Target, a YwqH-like family protein from Eubacterium: MSLESLQNSLYSKQSEISAERANLSNYQAKIAEIDAIYQTLKGQKKSMKELKKDVKSFGEQSYPYWQGNVFKTKYQEKLDSQIIEGGYEAVIGEIDTNLDALNTAKTEYENKVLASQGLIGVLAAGINSLINAIENFVN

Starting binder, a 65-residue minibinder: MEKLSLSDKVRKKARKFMEKMEEFLKDLGDDKNPDPEGKEKLKKFKKDFRDVYPSLELISSLIKS

Here is the predicted structure of the unmutated complex.
């Protein structure tokens, strides 16, 4: 095996590990982006749930000034079906779907990080072996 | 997963919710109530309900992020 062949192999592996480190950095940036979006949506879900509770509680209070049950017969069913169920709960449900999709996407990128780290380890070991072989050749 | 795909469905639901909320507040405000105390409680209900409006704005902002 020639010194030139060893040096070419070393250069090739150094190029490969550099490219894979760039991939790893990209995967980690994607995970950070997913985490930021996830935390923002989770906070909005919590705010929506608390506001839903406040609106529901206000709608359930007795309003004697609507005697003849105007609020109950005309507005409370509309509040419950259109505002609570069709509004708050519908938005919360869609946020939950998005949180689940973000968790799945994060797991896919975490697996890419693990695979990239494994490949970097193999390439680093190969580089160390080539460096040793080059030094032994020139001795 | 692209950001636009994730936010579109939340945006659509929030927009429909805002439309339903505006219609509900209008119907409530147009209702006939001859009792002066009932009218004052209706005004308070409208005000309290409007206080949740910033949450709807916050959801719309999140959808764009």
């Amino acid at each position: 095996m020639s010194l030139e062949s060893l040096q070419n192999s070393l250069y090739s592996k150094q190029s490969e590990i550099s490219a894979e480190r760039a991939n790893l950095s990209n995967y980690q940036a994607k995970i950070a982006e997913i985490d930021a979006i996830y935390q923002t949506l989770k906070g909005q879900k919590k705010s929506m749930k608390e506001l839903k509770k406040d609106v529901k509680s206000f709608g359930e209070q007795s309003y004697p000034y609507w005697q003849g049950n105007v609020f109950k017969t005309k507005y409370q069913e509309k509040l419950d079906s259109q505002i609570i169920e069709g509004g708050y709960e519908a938005v919360i449900g869609e946020i939950d779907t998005n949180l689940d999709a973000l968790n799945t996407a994060k797991t896919e990128y975490e697996n890419k990080v693990l695979a990239s780290q494994g490949l970097i380890g193999v390439l680093a070991a190969g580089i160390n072996s080539l460096i040793n072989a080059i030094e032994n050749f020139v001795n | 997963m692209e950001k636009l795909s994730l936010s579109d469905k939340v945006r659509k639901k929030a927009r429909k919710f805002m439309e339903k909320m505006e219609e509900f507040l209008k119907d409530l405000g147009d209702d006939k109530n001859p009792d002066p105390e009932g009218k004052e409680k209706l005004k308070k209900f409208k005000k309290d309900f409007r206080d949740v409006y910033p949450s709807l704005e916050l959801i719309s902002s999140l959808i764009k992020s």

The site ran along the target's helices, where hydrophobic residues such as Phe58, Tyr75, Leu79, Ile83 and Leu102 lay among charged ones, and included a loop bearing Tyr65 and Trp66. The binder met it with two helices and their adjoining loops. All structures and outcomes here are model predictions, and experiments might show otherwise.

The first variant combined the binder edits p.Lys20Gly, p.Phe24Val and p.Leu42Phe. Lys20 had grazed target Gln82, Ile83 and Gly86, Phe24 had rested against Tyr75, Lys78, Leu79 and Ile83, and Leu42 against Trp66. Predicted binding was greatly reduced. No reliable pose emerged; losing the ring at 24 and putting flexible glycine in a helix may both have contributed.

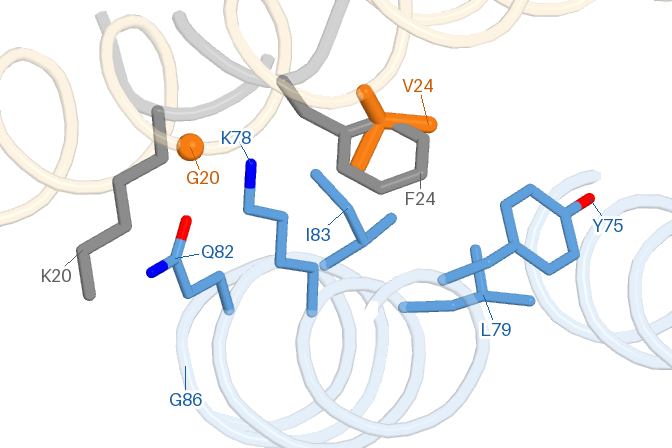
The edits p.Phe24Val and p.Lys20Gly near target Tyr75, Leu79 and Gln82, with old side chains gray, new ones orange and target residues blue. In every panel, a dashed line is a polar contact in that particular model; the text counts only contacts that most of the models share.

Next, p.Phe24Gly and p.Leu42Lys replaced the same two hydrophobic residues, beside target Tyr75 and Trp66 respectively. The modelled interaction got much weaker, again without a dependable pose. Removing one side chain and charging the other probably cost nonpolar packing.

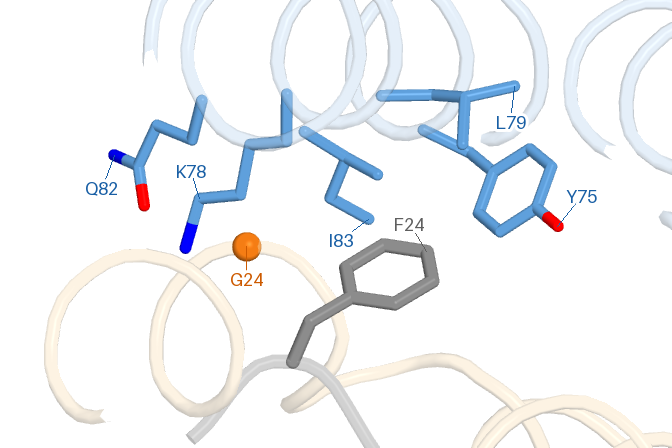
The edit p.Phe24Gly beside target Tyr75, Lys78 and Leu79.

Another variant carried p.Ser5Val, p.Lys9Asn and p.Phe17Leu. Ser5 had no lasting contact, Lys9 lay against target Glu94, and Phe17 spanned Met48, Ile83, Gly87, Tyr88 and Val91. Predicted affinity was higher, and this became the working design. Asn9 stayed on Glu94, Leu17 kept Ile83, Gly87 and Tyr88, and binder Phe49 reached target Met48. The smaller leucine may have let the helices settle closer, although its share was not isolated.

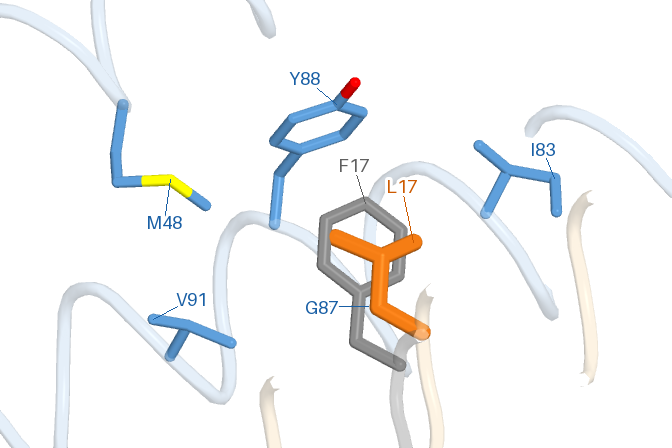
The edit p.Phe17Leu among target Met48, Ile83, Gly87 and Tyr88.

The edits p.Leu17Ile, p.Met21Gln and p.Phe24Leu altered a stripe of the first helix: Leu17 touched target Ile83, Gly87 and Tyr88, Met21 touched Ile83, and Phe24 touched Tyr75, Lys78 and Leu79. Predicted binding was reduced. Gln21 hydrogen-bonded to Tyr88, but Ile17 traded Ile83 for Val91 and Leu24 left Leu79, suggesting that shape mattered as well as hydrophobicity.

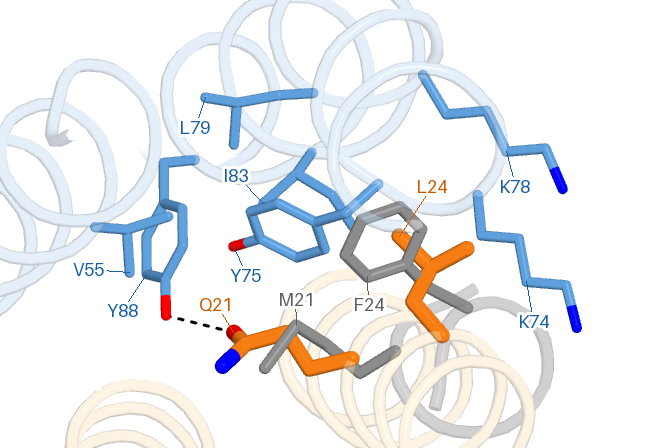
The edits p.Phe24Leu and p.Met21Gln near target Tyr75, Leu79, Ile83 and Tyr88.

Leu17, still beside target Gly87, was changed by p.Leu17Met, together with p.Glu37Met and p.Leu62Ala. Glu37 had lain on target Tyr65, and Leu62 had brushed Ile37. The variant was far inferior by the score. With no credible pose, contacts could not explain the loss.

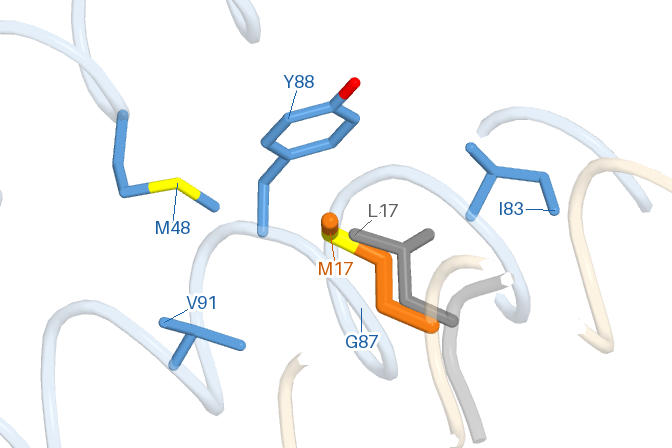
The edit p.Leu17Met facing target Ile83, Gly87 and Tyr88.

The pair p.Lys13Leu and p.Leu42Phe replaced a lysine lying on target Val91 and Glu94 and a leucine touching Phe58 and Trp66. The modelled interaction got stronger, and both edits entered the working design. Leu13 added Ala90, Phe42 met Phe58 and Ile83, and binder Ser7 hydrogen-bonded to Glu94. Leucine plausibly suited the nonpolar Ala90–Val91 surface, and Phe42 now seemed an unlikely sole cause of the first variant's loss.

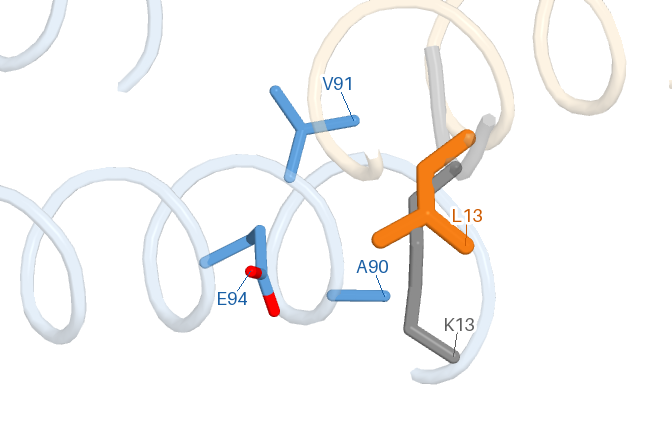
The edit p.Lys13Leu over target Ala90, Val91 and Glu94.

Then came p.Leu6Asp, p.Val10Glu and p.Asp30Ala. Leu6 had covered target Asn98 and Leu102, Val10 had met Glu94 and Ile95, and Asp30 had formed a salt bridge with Lys74. Predicted affinity was lower. Glu10 hydrogen-bonded to Asn98, but Asp6 lost Leu102 and the salt bridge disappeared. Both new carboxylates lay near Glu94, which probably repelled them.

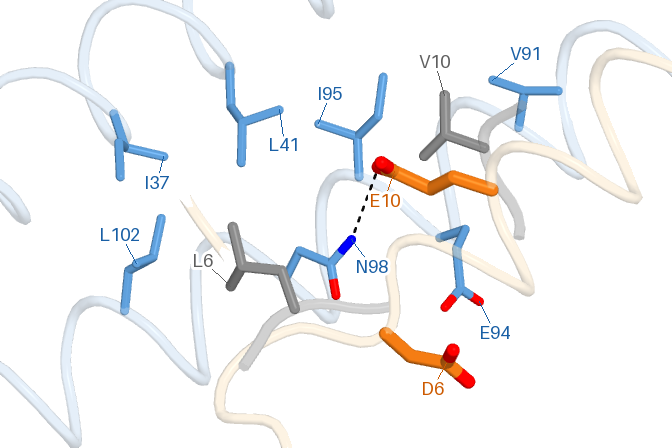
The edits p.Val10Glu and p.Leu6Asp near target Glu94, Ile95, Asn98 and Leu102.

The set p.Lys20Glu, p.Phe24His and p.Leu56Ser changed residues resting, respectively, on target Gln82, on Trp66, Tyr75, Lys78 and Leu79, and on Gln44 and Met48. Predicted binding fell sharply. The binder shifted, His24 hydrogen-bonded to Tyr75 but left Trp66 and Lys78, and Ser56 made no stable contact. Polar groups were apparently poor substitutes for hydrophobic cover.

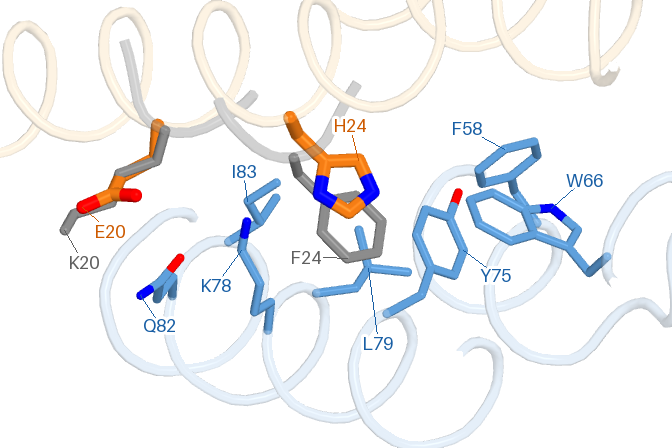
The edits p.Phe24His and p.Lys20Glu near target Tyr75, Leu79 and Gln82.

In p.Met21Tyr, p.Phe24Trp and p.Phe45Ile, the outgoing residues were Met21 on target Tyr88, Phe24 in its pocket by Tyr75, and Phe45 on Asp54, Val55 and Phe58. The result was inferior by the score. Tyr21 hydrogen-bonded to Tyr88 and Trp24 to the backbone of Lys74 and Tyr75, while Ile45 lost Asp54. Binder Asp27 and Asn33 no longer leaned on Tyr75, perhaps displaced by the larger rings.

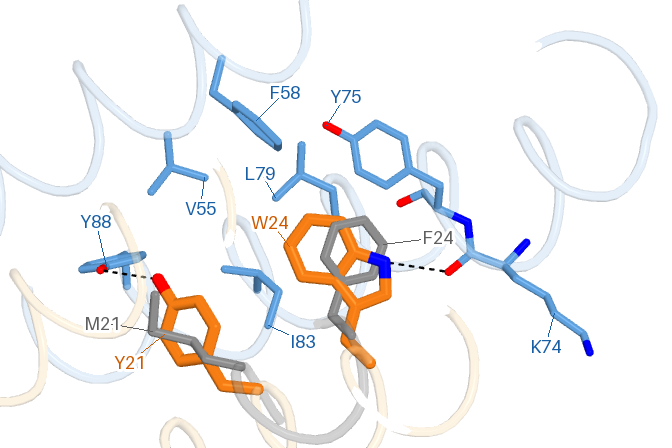
The edits p.Phe24Trp and p.Met21Tyr near target Lys74, Tyr75 and Tyr88.

Two loop edits, p.Asn33Ser and p.Ile59Leu, affected contacts with target Tyr75 and with Leu41 and Gln44, respectively. Predicted binding was essentially unchanged, so the working design stayed. Ser33 only skimmed Tyr65 and Trp66, Leu59 kept Leu41, and binder Ser55 gained a hydrogen bond to Gln44, possibly offsetting small losses.

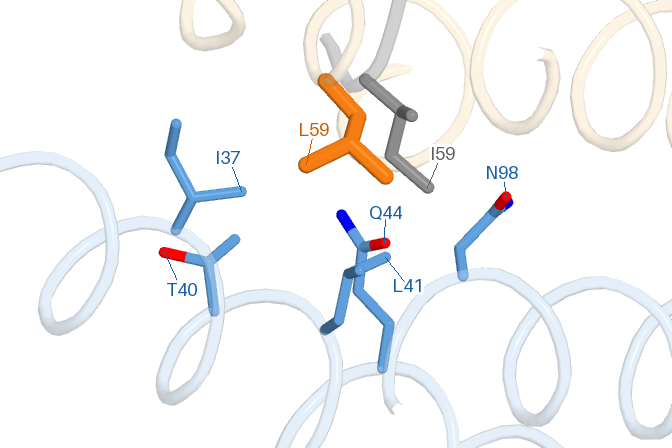
The edit p.Ile59Leu beside target Leu41 and Gln44.

With p.Phe24Tyr and p.Leu56Ala, the ring beside target Trp66 and Tyr75 acquired a hydroxyl, and the leucine on Gln44 and Met48 was shortened. The modelled interaction got weaker. Tyr24 hydrogen-bonded to the Tyr75 backbone but left Trp66, and Ala56 lost contact, as serine had. Either could explain the decline.

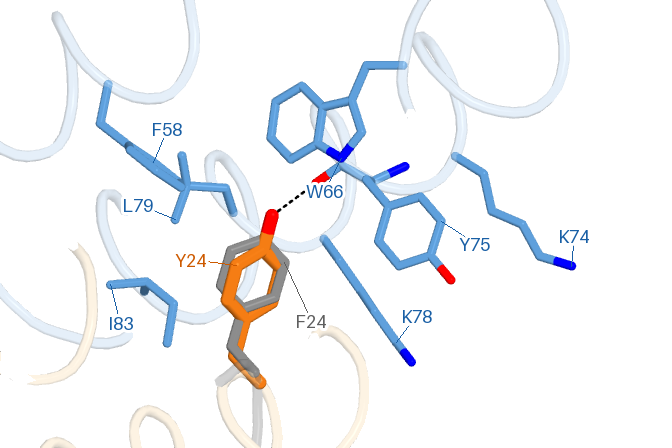
The edit p.Phe24Tyr among target Trp66, Tyr75, Lys78 and Leu79.

A further variant joined p.Val10Ala, p.Met21Glu and p.Phe45Ile, at residues touching target Glu94 and Ile95, Tyr88, and Asp54, Val55 and Phe58, respectively. Predicted binding was improved, making this the working design. Ala10 kept Glu94, Ile45 kept its predecessor's partners, and Glu21 lay against Ile83 and hydrogen-bonded to Tyr88. Binder Phe24 reached Phe58, and Asp31 formed a salt bridge with Lys74. Gln21 and Tyr21 had also bonded to Tyr88 in inferior variants, so the gain may have reflected the combined fit.

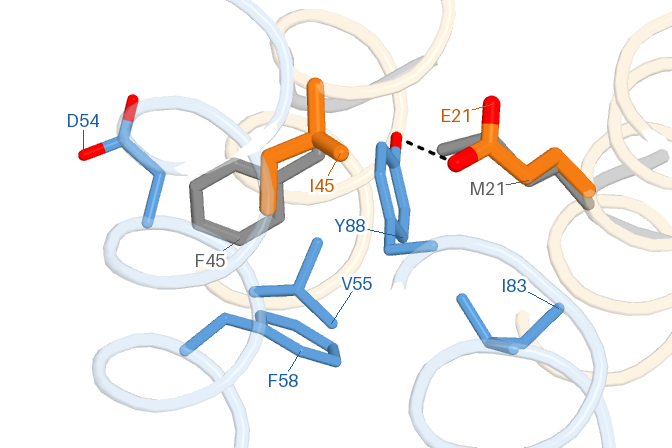
The edits p.Phe45Ile and p.Met21Glu near target Val55, Phe58, Ile83 and Tyr88.

The edits p.Asn9Lys, p.Asp27Glu and p.Ile59Leu concerned Asn9 on target Glu94, Asp27 in a salt bridge with Lys78, and Ile59 on Leu41. Predicted affinity stayed about level, and none was carried forward. Each replacement preserved its partner, and Leu59 added Gln44, suggesting tolerant positions.

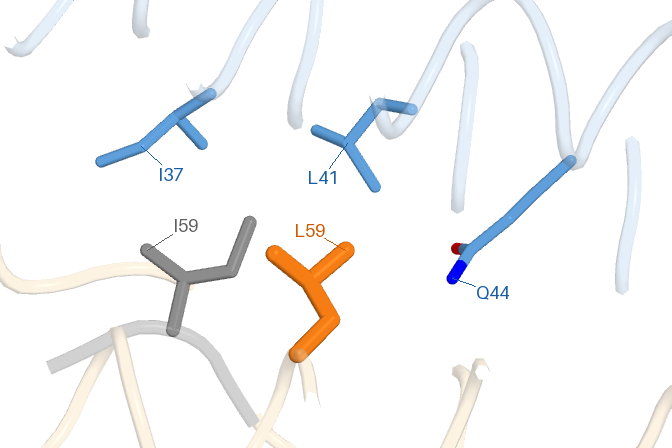
The edit p.Ile59Leu near target Leu41 and Gln44, with the old binder laid onto the new pose.

Next were p.Gly38Trp, p.Ser55Lys and p.Leu62His. Gly38 had lightly touched target Phe58, Tyr63 and Trp66, the Ser55 backbone had bonded to Gln44, and Leu62 had rested on Ile37. Predicted binding was reduced. Lys55 kept the bond, while His62 only grazed Glu33 and Ile37. Trp38 met Phe58 and Phe71, but binder Asp35 lost Trp66 and its bond to the Tyr65 backbone, possibly through crowding.

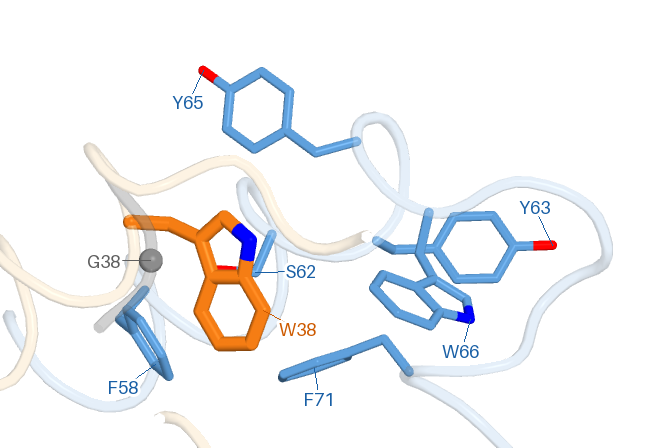
The edit p.Gly38Trp among target Phe58, Tyr65, Trp66 and Phe71.

The combination p.Leu6Asn, p.Glu21Gln and p.Asp35Ser replaced Leu6 on target Asn98 and Leu102, Glu21 bonded to Tyr88, and Asp35 nestled against Tyr63, Tyr65 and Trp66. Predicted affinity was much lower. Gln21 preserved the glutamate's contacts, but Asn6 lost Leu102, and Ser35 held only Tyr65. Lost packing at both sites was a likely cause, though the missing charges may have mattered.

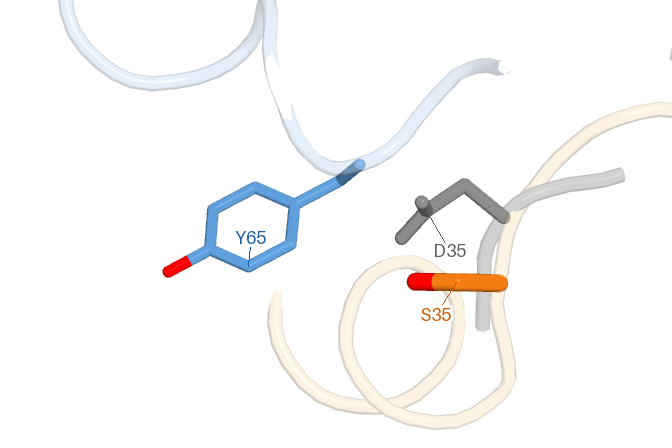
The edit p.Asp35Ser beside target Tyr65, with the old binder laid onto the new pose.

The edits p.Glu21Trp, p.Phe24Trp and p.Gly38Leu enlarged residues facing target Ile83 and Tyr88, the Phe58–Tyr75 pocket, and the Trp66 loop, respectively. The modelled interaction got far weaker. Trp21 left Tyr88 for Val55 and Leu79, Trp24 bonded to the Tyr75 backbone, and Leu38 pressed on Phe58, Tyr63 and Trp66. Binder Asp35 again lost Trp66 and its Tyr65 bond, consistent with too little room at 38.

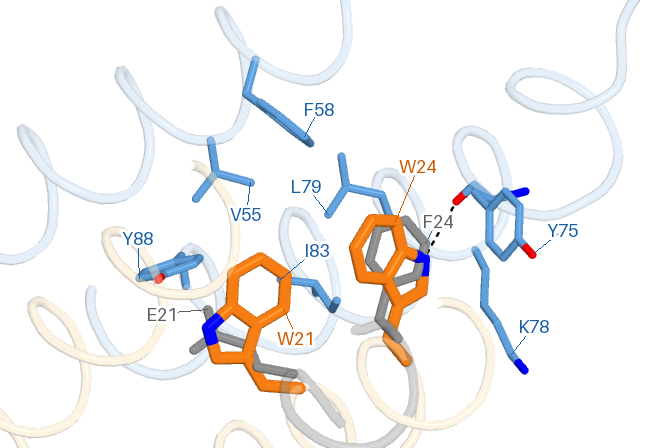
The edits p.Phe24Trp and p.Glu21Trp near target Val55, Tyr75, Leu79 and Tyr88.

Another variant brought together p.Leu28Arg, p.Phe42Val and p.Ile45Val. Leu28 had lain against target Trp66 and Tyr75, Phe42 against Phe58, and Ile45 against Asp54, Val55 and Phe58. It was far inferior by the score. No trustworthy pose was found; adding a charge while thinning the packing around Phe58 may have undermined the interface's centre.

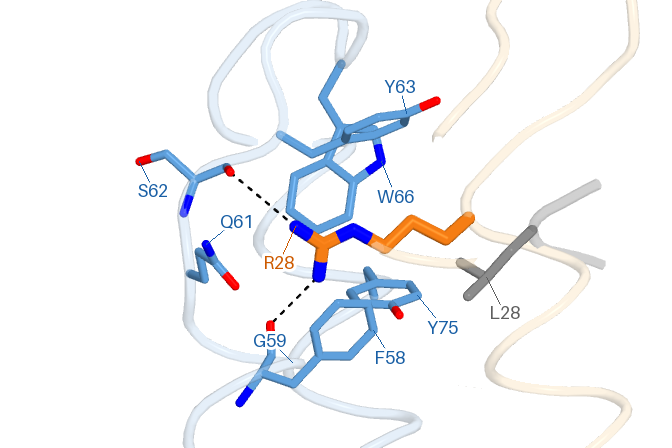
The edit p.Leu28Arg near target Phe58, Trp66 and Tyr75.

The best design carried p.Ser5Val, p.Lys9Asn, p.Val10Ala, p.Lys13Leu, p.Phe17Leu, p.Met21Glu, p.Leu42Phe and p.Phe45Ile. Its predicted binding was greatly improved over the start, with a confidently modelled interface.

Its sequence: MEKLVLSDNARKLARKLMEKEEEFLKDLGDDKNPDPEGKEKFKKIKKDFRDVYPSLELISSLIKS

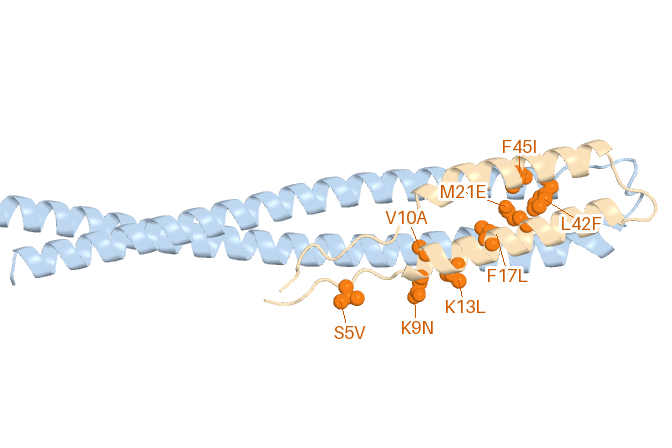
The final complex, with the target pale blue, the binder pale orange and side chains differing from the start as orange spheres.

The predictions favored closely fitted hydrophobic side chains, although edits always came in groups and individual preferences remained inferences. Around target Phe58, Trp66, Tyr75 and Leu79, they favored binder Phe24, Leu28, Phe42 and Ile45; every variant replacing Phe24 was inferior. Leucines suited position 6 on target Leu102, 13 on Ala90, 17 on Gly87 and Tyr88, 56 on Gln44 and 62 on Ile37. Alanine sufficed at 10, and either isoleucine or leucine at 59.

Among polar contacts, the predictions favored binder Glu21 at target Tyr88, Asp35 against the Tyr65 loop, and acids at 27 and 31 opposite Lys78 and Lys74. They disfavored bulk in place of binder Gly38, large rings at 21, acids at 6 and 10 near target Glu94, and giving up hydrophobic packing for an extra hydrogen bond.